User: What is the target?

Advisor: It is a DOMON-like domain-containing protein from Sphingomonadales, possibly one domain of a longer chain.

User: Here is the target sequence: MAVLGINVTLVEDDNDRLLLRWRVDGGSALSLPAYSGSGRAEELWTTTCFEMFVQGDDRAYVEYNFSPSQRWAAYRFPTYRDGRSDEGLSDPPVIDHQQGDRFFVMTVKLPRPVDENLRIGLSAVIEEEGGVKSYWALAHPDGEPDFHDPACFIAALPAPVRS

And the starting minibinder, 81 residues long: RRRRRITLEELEEIEEEIFRAIREFEDDDDEDEVIYFYLTLPDGTTARVYRERGPNGSSRIYVEFDDDYIGLLALLPQKKR

In silico complex, binder last:
Amino acid sequence: MAVLGINVTLVEDDNDRLLLRWRVDGGSALSLPAYSGSGRAEELWTTTCFEMFVQGDDRAYVEYNFSPSQRWAAYRFPTYRDGRSDEGLSDPPVIDHQQGDRFFVMTVKLPRPVDENLRIGLSAVIEEEGGVKSYWALAHPDGEPDFHDPACFIAALPAPVRS
Amino acid sequence: RRRRRITLEELEEIEEEIFRAIREFEDDDDEDEVIYFYLTLPDGTTARVYRERGPNGSSRIYVEFDDDYIGLLALLPQKKR
Repeated sequence: MAVLGINVTLVEDDNDRLLLRWRVDGGSALSLPAYSGSGRAEELWTTTCFEMFVQGDDRAYVEYNFSPSQRWAAYRFPTYRDGRSDEGLSDPPVIDHQQGDRFFVMTVKLPRPVDENLRIGLSAVIEEEGGVKSYWALAHPDGEPDFHDPACFIAALPAPVRS
Repeated sequence: RRRRRITLEELEEIEEEIFRAIREFEDDDDEDEVIYFYLTLPDGTTARVYRERGPNGSSRIYVEFDDDYIGLLALLPQKKR
């Protein structure tokens, strides 16, 4: 496995948008899906895909899938893995990436989904040349991979200050 | 009140400095679940950096200045057991 590490930077800008930056050390080895137009798509996690899970005050959460192809998905789950529906966004995510000799970097800018304190899960499905797959997350439950486990939503983003 | 938000471009310029500082603190063996220190950004702005110890020995690093919130987070690979 040529990927050595993955870091994510999460920032909120002046317009209540989230900015995420995944930085993959050893990213020249990534198998990247080709650009296929921006827009919503399904099953993006079958190859290299970067994911964010967002939970507010309720048990409901949103799963975002972001592809280097500029395709994305957003799904709402009222409860753990149940009742999935498409989540509407006020503006589509803006996705950019760059693959260099050492690092792959992908940035995503999207609207903040809700004005509550957020619990956030971050993960990645990584496919390398030759078809080797690996699964990366802030935290992993024991046993099988499960990015939907709320115990993995260990990042936090406070509610916006209102005046 | 004038809010200052770090832009993605500014973060890219200082990212290595931030990760270097975080790495120096991640190597410390520490009894406390939360510690913090201060980092001076290239424009002279002071930021508070703090480490929150997570379950299973994981750590999360936060950088806060003014009203901005920056999460600098490492992903872990799934171990096969």

What is the site like?

Advisor: It combines a strand near the target's N-terminus with strands and loops toward its C-terminus. All structures here are modeled, so every effect on binding is a prediction, not a measurement. Swaps name binder residues, and each candidate is built on and compared with the incumbent, the best design so far.

User: What do E16D, Y62R and P77Q do?

Advisor: These helix, strand and loop positions have no known partners, since the starting design cannot be placed reliably. The candidate is predicted to diminish binding. Its own placement is uncertain too, so contacts cannot explain why.

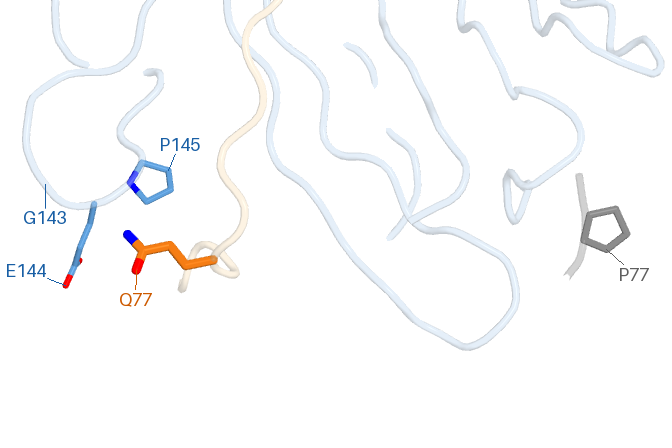
P77Q near target G143, E144 and P145, with the old binder laid onto the new pose, the old side chain gray, the new orange and target residues blue. Here and below, any dashes link polar atoms that lie close in one sampled model; the text goes by what most predictions agree on, which may be fewer bonds.

User: What about F19W, L76H and Q78Y?

Advisor: F19 lies in the first helix and the others in the tail, all without known partners. The calculation favors this candidate, which becomes the incumbent. A defined interface appears: W19 meets target N7, H76 pairs backbones with target A137, and Y78 does so with target Y135 while resting against target H140, E144 and P145. The tail probably provides an anchor, though the swaps share the credit.

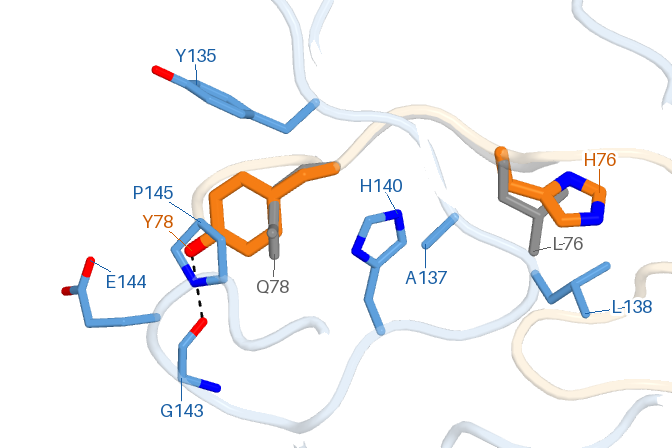
Q78Y and L76H with target Y135, A137, H140 and P145.

User: And S59E, L73V and A74S?

Advisor: S59 has no lasting partner and A74 only grazes the target. L73 pairs backbones with target V8 and nestles among target L10, L122, L138 and A155. These swaps are expected to hurt. The binder's placement becomes uncertain, leaving the responsible swap unclear.

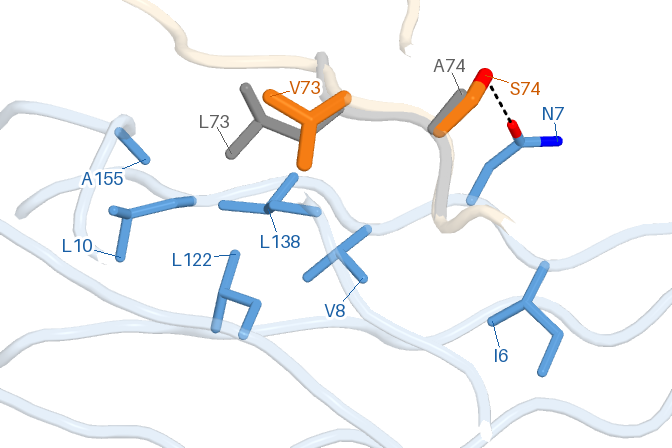
L73V and A74S with target N7, V8, L122 and L138.

User: How do Y69K and G71I fare?

Advisor: Both sit on the fourth strand, where Y69 leans on target P158 and G71 pairs backbones with target L10. Predicted binding is about unchanged, so the incumbent stays. I71 adds side-chain contact with target L10 while K69 loses its partner, so gain and loss may cancel.

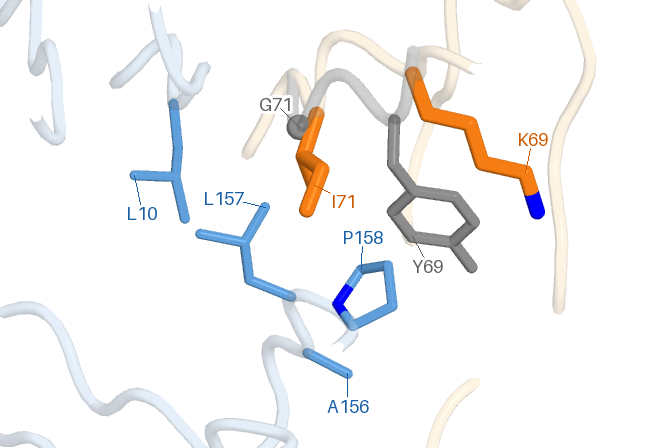
G71I and Y69K with target L10, L157 and P158.

User: What happens with G54H and R60I?

Advisor: Loop residue G54 makes no lasting contact, and third-strand R60 lies against target I154. The pair is predicted to boost binding and is carried forward. Both new residues touch target I154, and I60 also reaches target A155. This nonpolar patch plausibly suits isoleucine better than charged arginine.

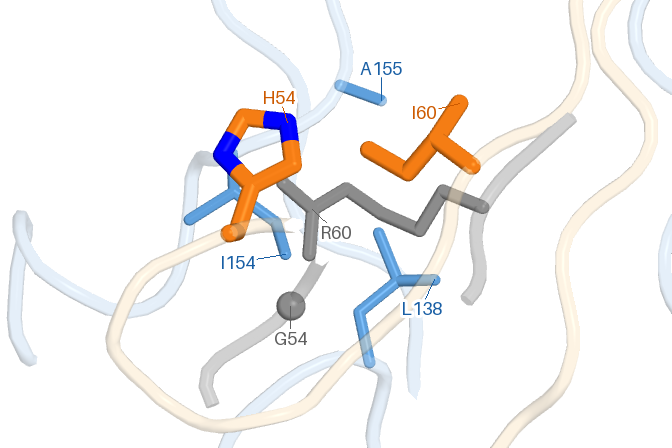
R60I and G54H with target L138, I154 and A155.

User: What about D67A and P77G?

Advisor: These loop residues rest on target V161 and W136, respectively. The calculation disfavors the candidate. A67 loses contact, G77 merely brushes the target, and Y78 loses a hydrogen bond to target H140. Flexible glycine may loosen a tail that proline braces.

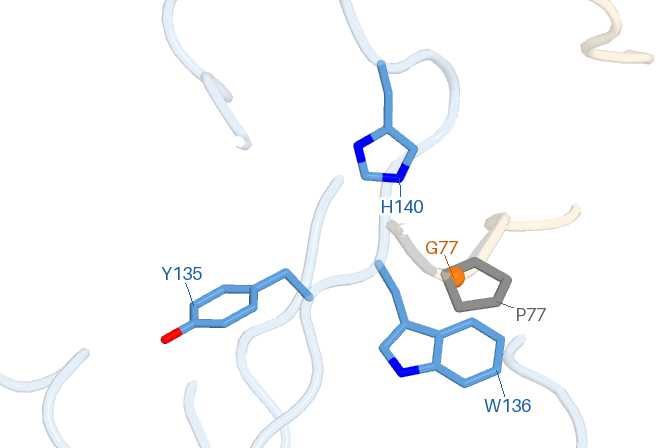
P77G with target Y135, W136 and H140.

User: And E12F with G71N?

Advisor: The binder's helical E12 forms a salt bridge with target R21, and G71 pairs with target L10. No clear change in binding is expected, and neither swap is kept. F12 lies against target T9 and R21, and N71 adds a hydrogen bond to target L10, perhaps offsetting the lost bridge.

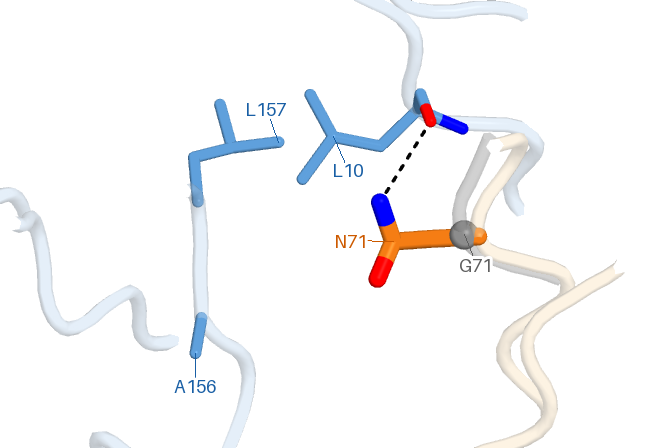
G71N with target L10, A156 and L157.

User: What do Y69P and K80H do?

Advisor: Y69 touches target P158, while K80 in the tail has no regular partner. Together they are expected to hurt. Neither replacement holds a contact. Proline lacks a backbone NH and may distort the strand.

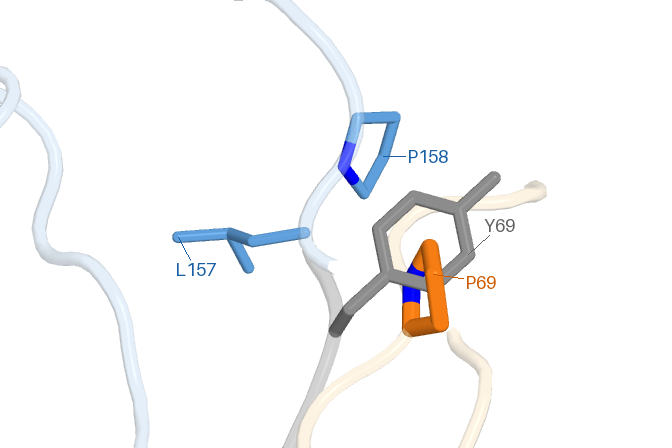
Y69P with target L157 and P158.

User: How about H54V, L72Y and P77S?

Advisor: The old residues contact target I154, T9 and W136, respectively. This set is predicted to diminish binding. The model no longer settles on a placement; disturbing several supports at once may be responsible.

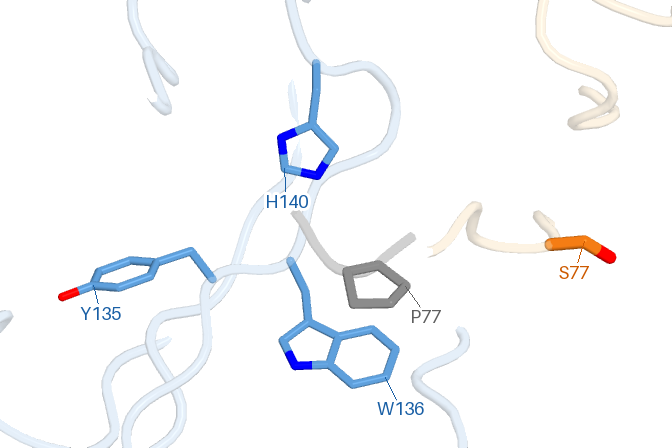
P77S with target Y135, W136 and H140, the variant laid onto the earlier design's pose.

User: What about R4Q and Y78R?

Advisor: R4 skims target D14, while Y78 pairs with target Y135 and lies along the target loop from H140 to P145. The calculation is essentially indifferent, so the incumbent stands. Q4 has no partner, but R78 preserves the pairing and much of the loop contact, suggesting the aromatic ring is dispensable.

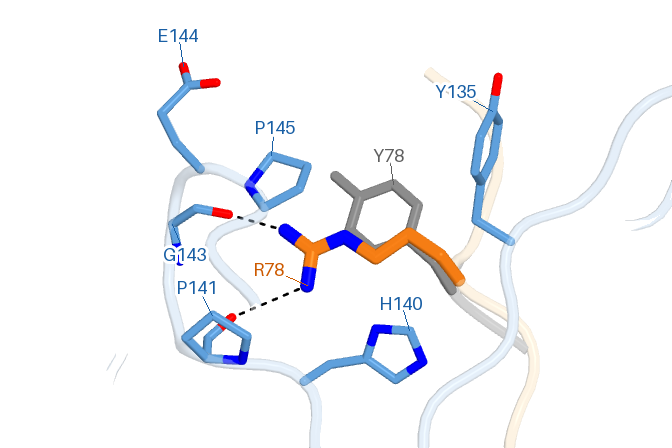
Y78R with target Y135, H140, G143 and P145.

User: And Y50R with G71I?

Advisor: Second-strand Y50 has no lasting target contact, and G71 offers only its backbone to target L10. The pair is expected to help and gives a new incumbent. I71 reaches target L10 and L157, while R50 stays unengaged. Added nonpolar contact is a plausible cause, though G71I with Y69K shows no predicted gain.

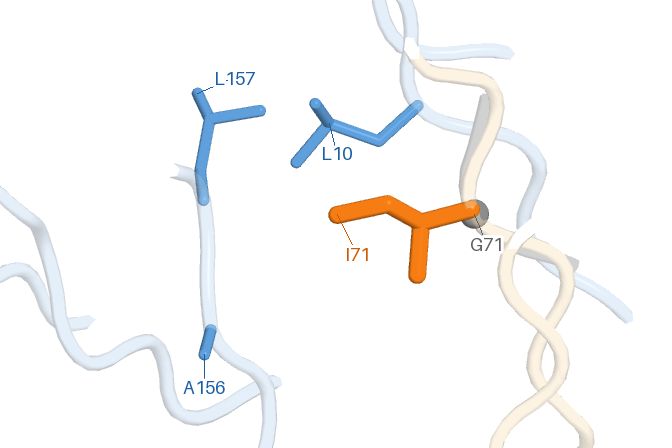
G71I with target L10, A156 and L157.

User: What do R3K, N56K and L73V do?

Advisor: R3 grazes target D14, N56 touches target A139, and L73 sits against target V8, L122 and L138. The calculation favors the trio, which is kept. The lysines contribute little contact and V73 gives up target L122, but binder S58 now pairs backbones with target L138. Smaller, strand-friendly valine may let the binder settle differently. Evidently L73V does not always unsettle the pose.

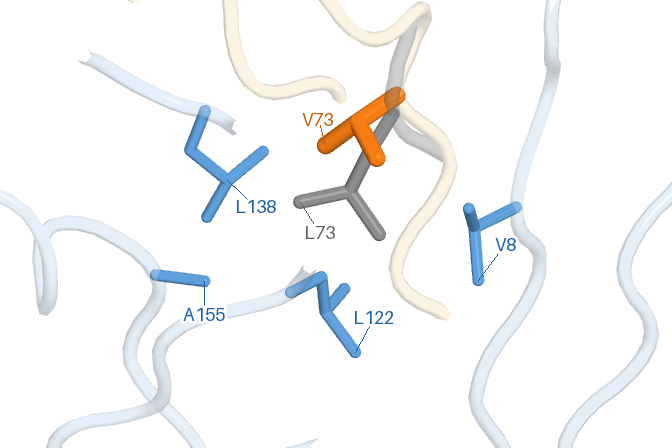
L73V with target V8, L122, L138 and A155.

User: What about E64R alone?

Advisor: E64, on the third strand, has no persistent partner. The swap is predicted to boost binding and joins the incumbent. R64 only brushes target P158, but binder Y69 gains hydrogen bonds to the backbones of target E12 and A156. The benefit seems indirect, perhaps through better strand alignment or less repulsion from an acidic target.

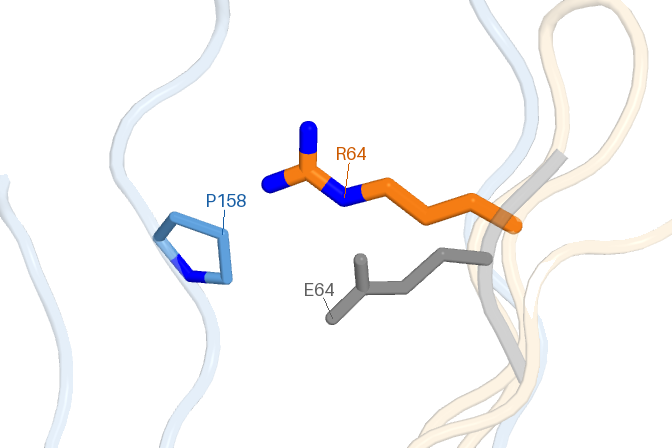
E64R with target P158.

User: And E12Q, Y62I, R64M and I70W?

Advisor: Binder E12 bridges to target R21, Y62 hydrogen-bonds to the backbone of target A156, R64 skims target P158, and I70 touches target V11. The combination is disfavored by the calculation. W70 keeps its contact, but the salt bridge and the hydrogen bonds from positions 62 and 69 vanish. Losing these polar links probably matters.

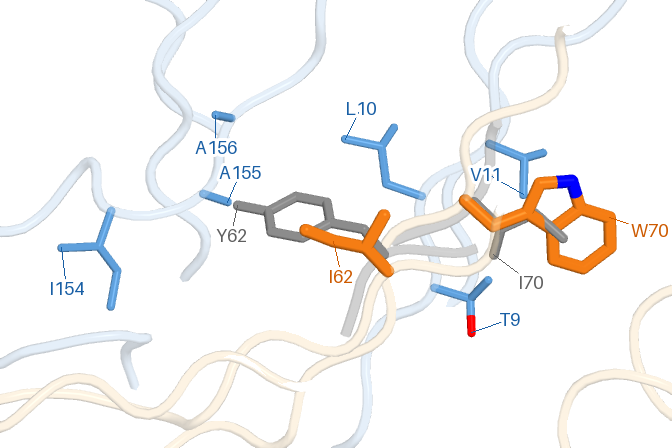
I70W and Y62I with target V11, I154 and A156.

User: How do L11Q and Y62D fare?

Advisor: Helical L11 covers target T9 and V11, and Y62 bonds to target A156. Expect these swaps to hurt. Q11 makes only glancing contacts, D62 holds none, and Y69 unpairs from target E12. Glutamine likely suits the patch poorly, and aspartate may be too short.

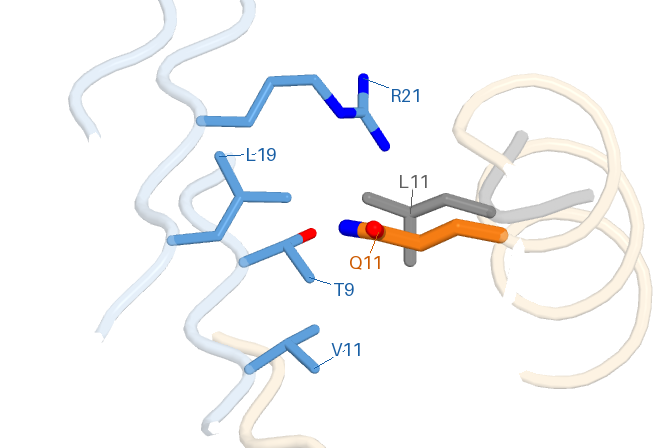
L11Q with target T9, V11, L19 and R21.

User: What about Y62K and I71H?

Advisor: Y62 engages target A156, and I71 pairs with target L10. This candidate is predicted to diminish binding sharply. H71 keeps the pairing and bonds to target A156, but K62 disengages and Y69 loses its links to target E12, A156 and L157. Histidine may displace its neighbors, compounding the tyrosine's loss.

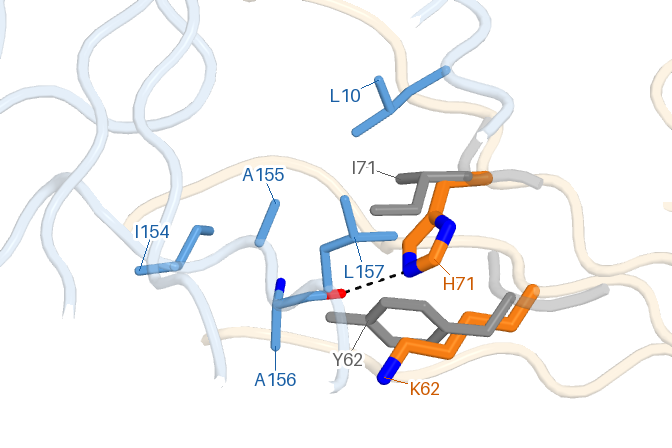
I71H and Y62K with target L10, A156 and L157.

User: And L11F, I60V and Y69L?

Advisor: L11 covers target T9 and V11, I60 meets target L138, I154 and A155, and Y69 engages target E12 and A156 through P158. The calculation disfavors these swaps. F11 loses target V11, V60 loses target L138, and L69 retains only target P158. Staying hydrophobic is apparently insufficient without the shape and hydrogen bonds.

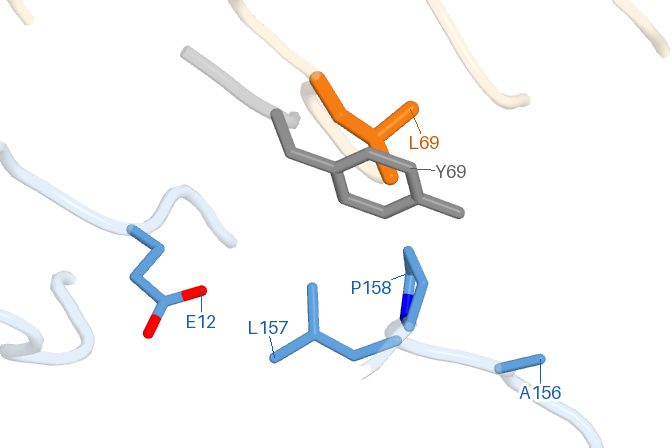
Y69L with target E12, A156, L157 and P158.

User: What do F65W, D67G, Y69K and A74S do?

Advisor: F65 has no regular partner, D67 sits near the like-charged target D14, Y69 pairs with target E12, and A74 grazes target I6 and N7. The set is expected to help and becomes the incumbent. W65 stays unengaged, G67 removes the charge clash, and S74 hydrogen-bonds to target N7. K69 keeps the pairing and adds a salt bridge to target E12. Lysine's earlier lack of contact suggests it needs the strand already aligned, though no swap is isolated here.

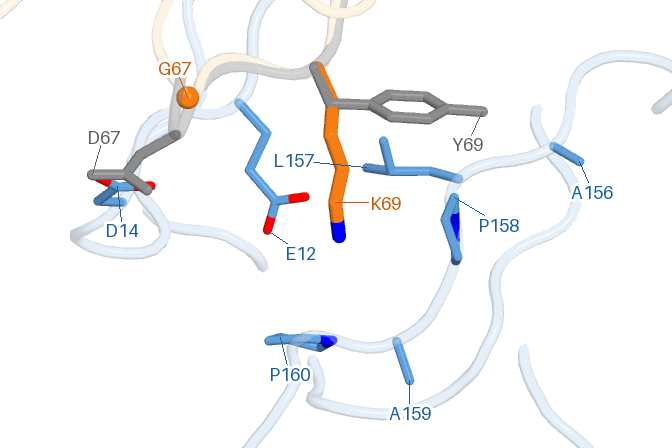
Y69K and D67G with target E12, D14, L157 and P158.

User: Which design is best overall?

Advisor: That candidate, with a confidently modeled interface and far better predicted binding than the start: RRKRRITLEELEEIEEEIWRAIREFEDDDDEDEVIYFYLTLPDGTTARVRRERHPKGSSIIYVRWDGDKIILVSLHPYKKR

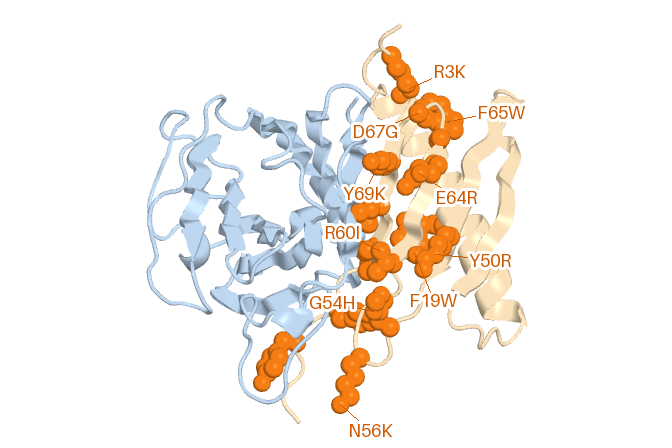
The final complex, target pale blue and binder pale orange, with side chains that differ from the start as orange spheres.

User: So what does this target want from a binder?

Advisor: The predictions favor backbone pairing: binder positions 69, 71, 73 and 75 along target E12, L10, V8 and I6, with 58, 76 and 78 against target L138, A137 and Y135. They favor aliphatic side chains at 11, 60, 71, 73 and 75, proline at 77 against target W136, and a long side chain, tyrosine or arginine, at 78.

Favored polar partners include tyrosine at 62 for target A156, lysine at 69 for target E12, serine at 74 for target N7, and glutamates at 12 and 15 for target R21, although phenylalanine is tolerated at 12. Arginine beats glutamate at 64.

The predictions argue against replacing Y62 or P77, putting proline at 69 or histidine at 71, and leaving an acid beside target D14. Those cautions all come from combined swaps, so each remains an inference.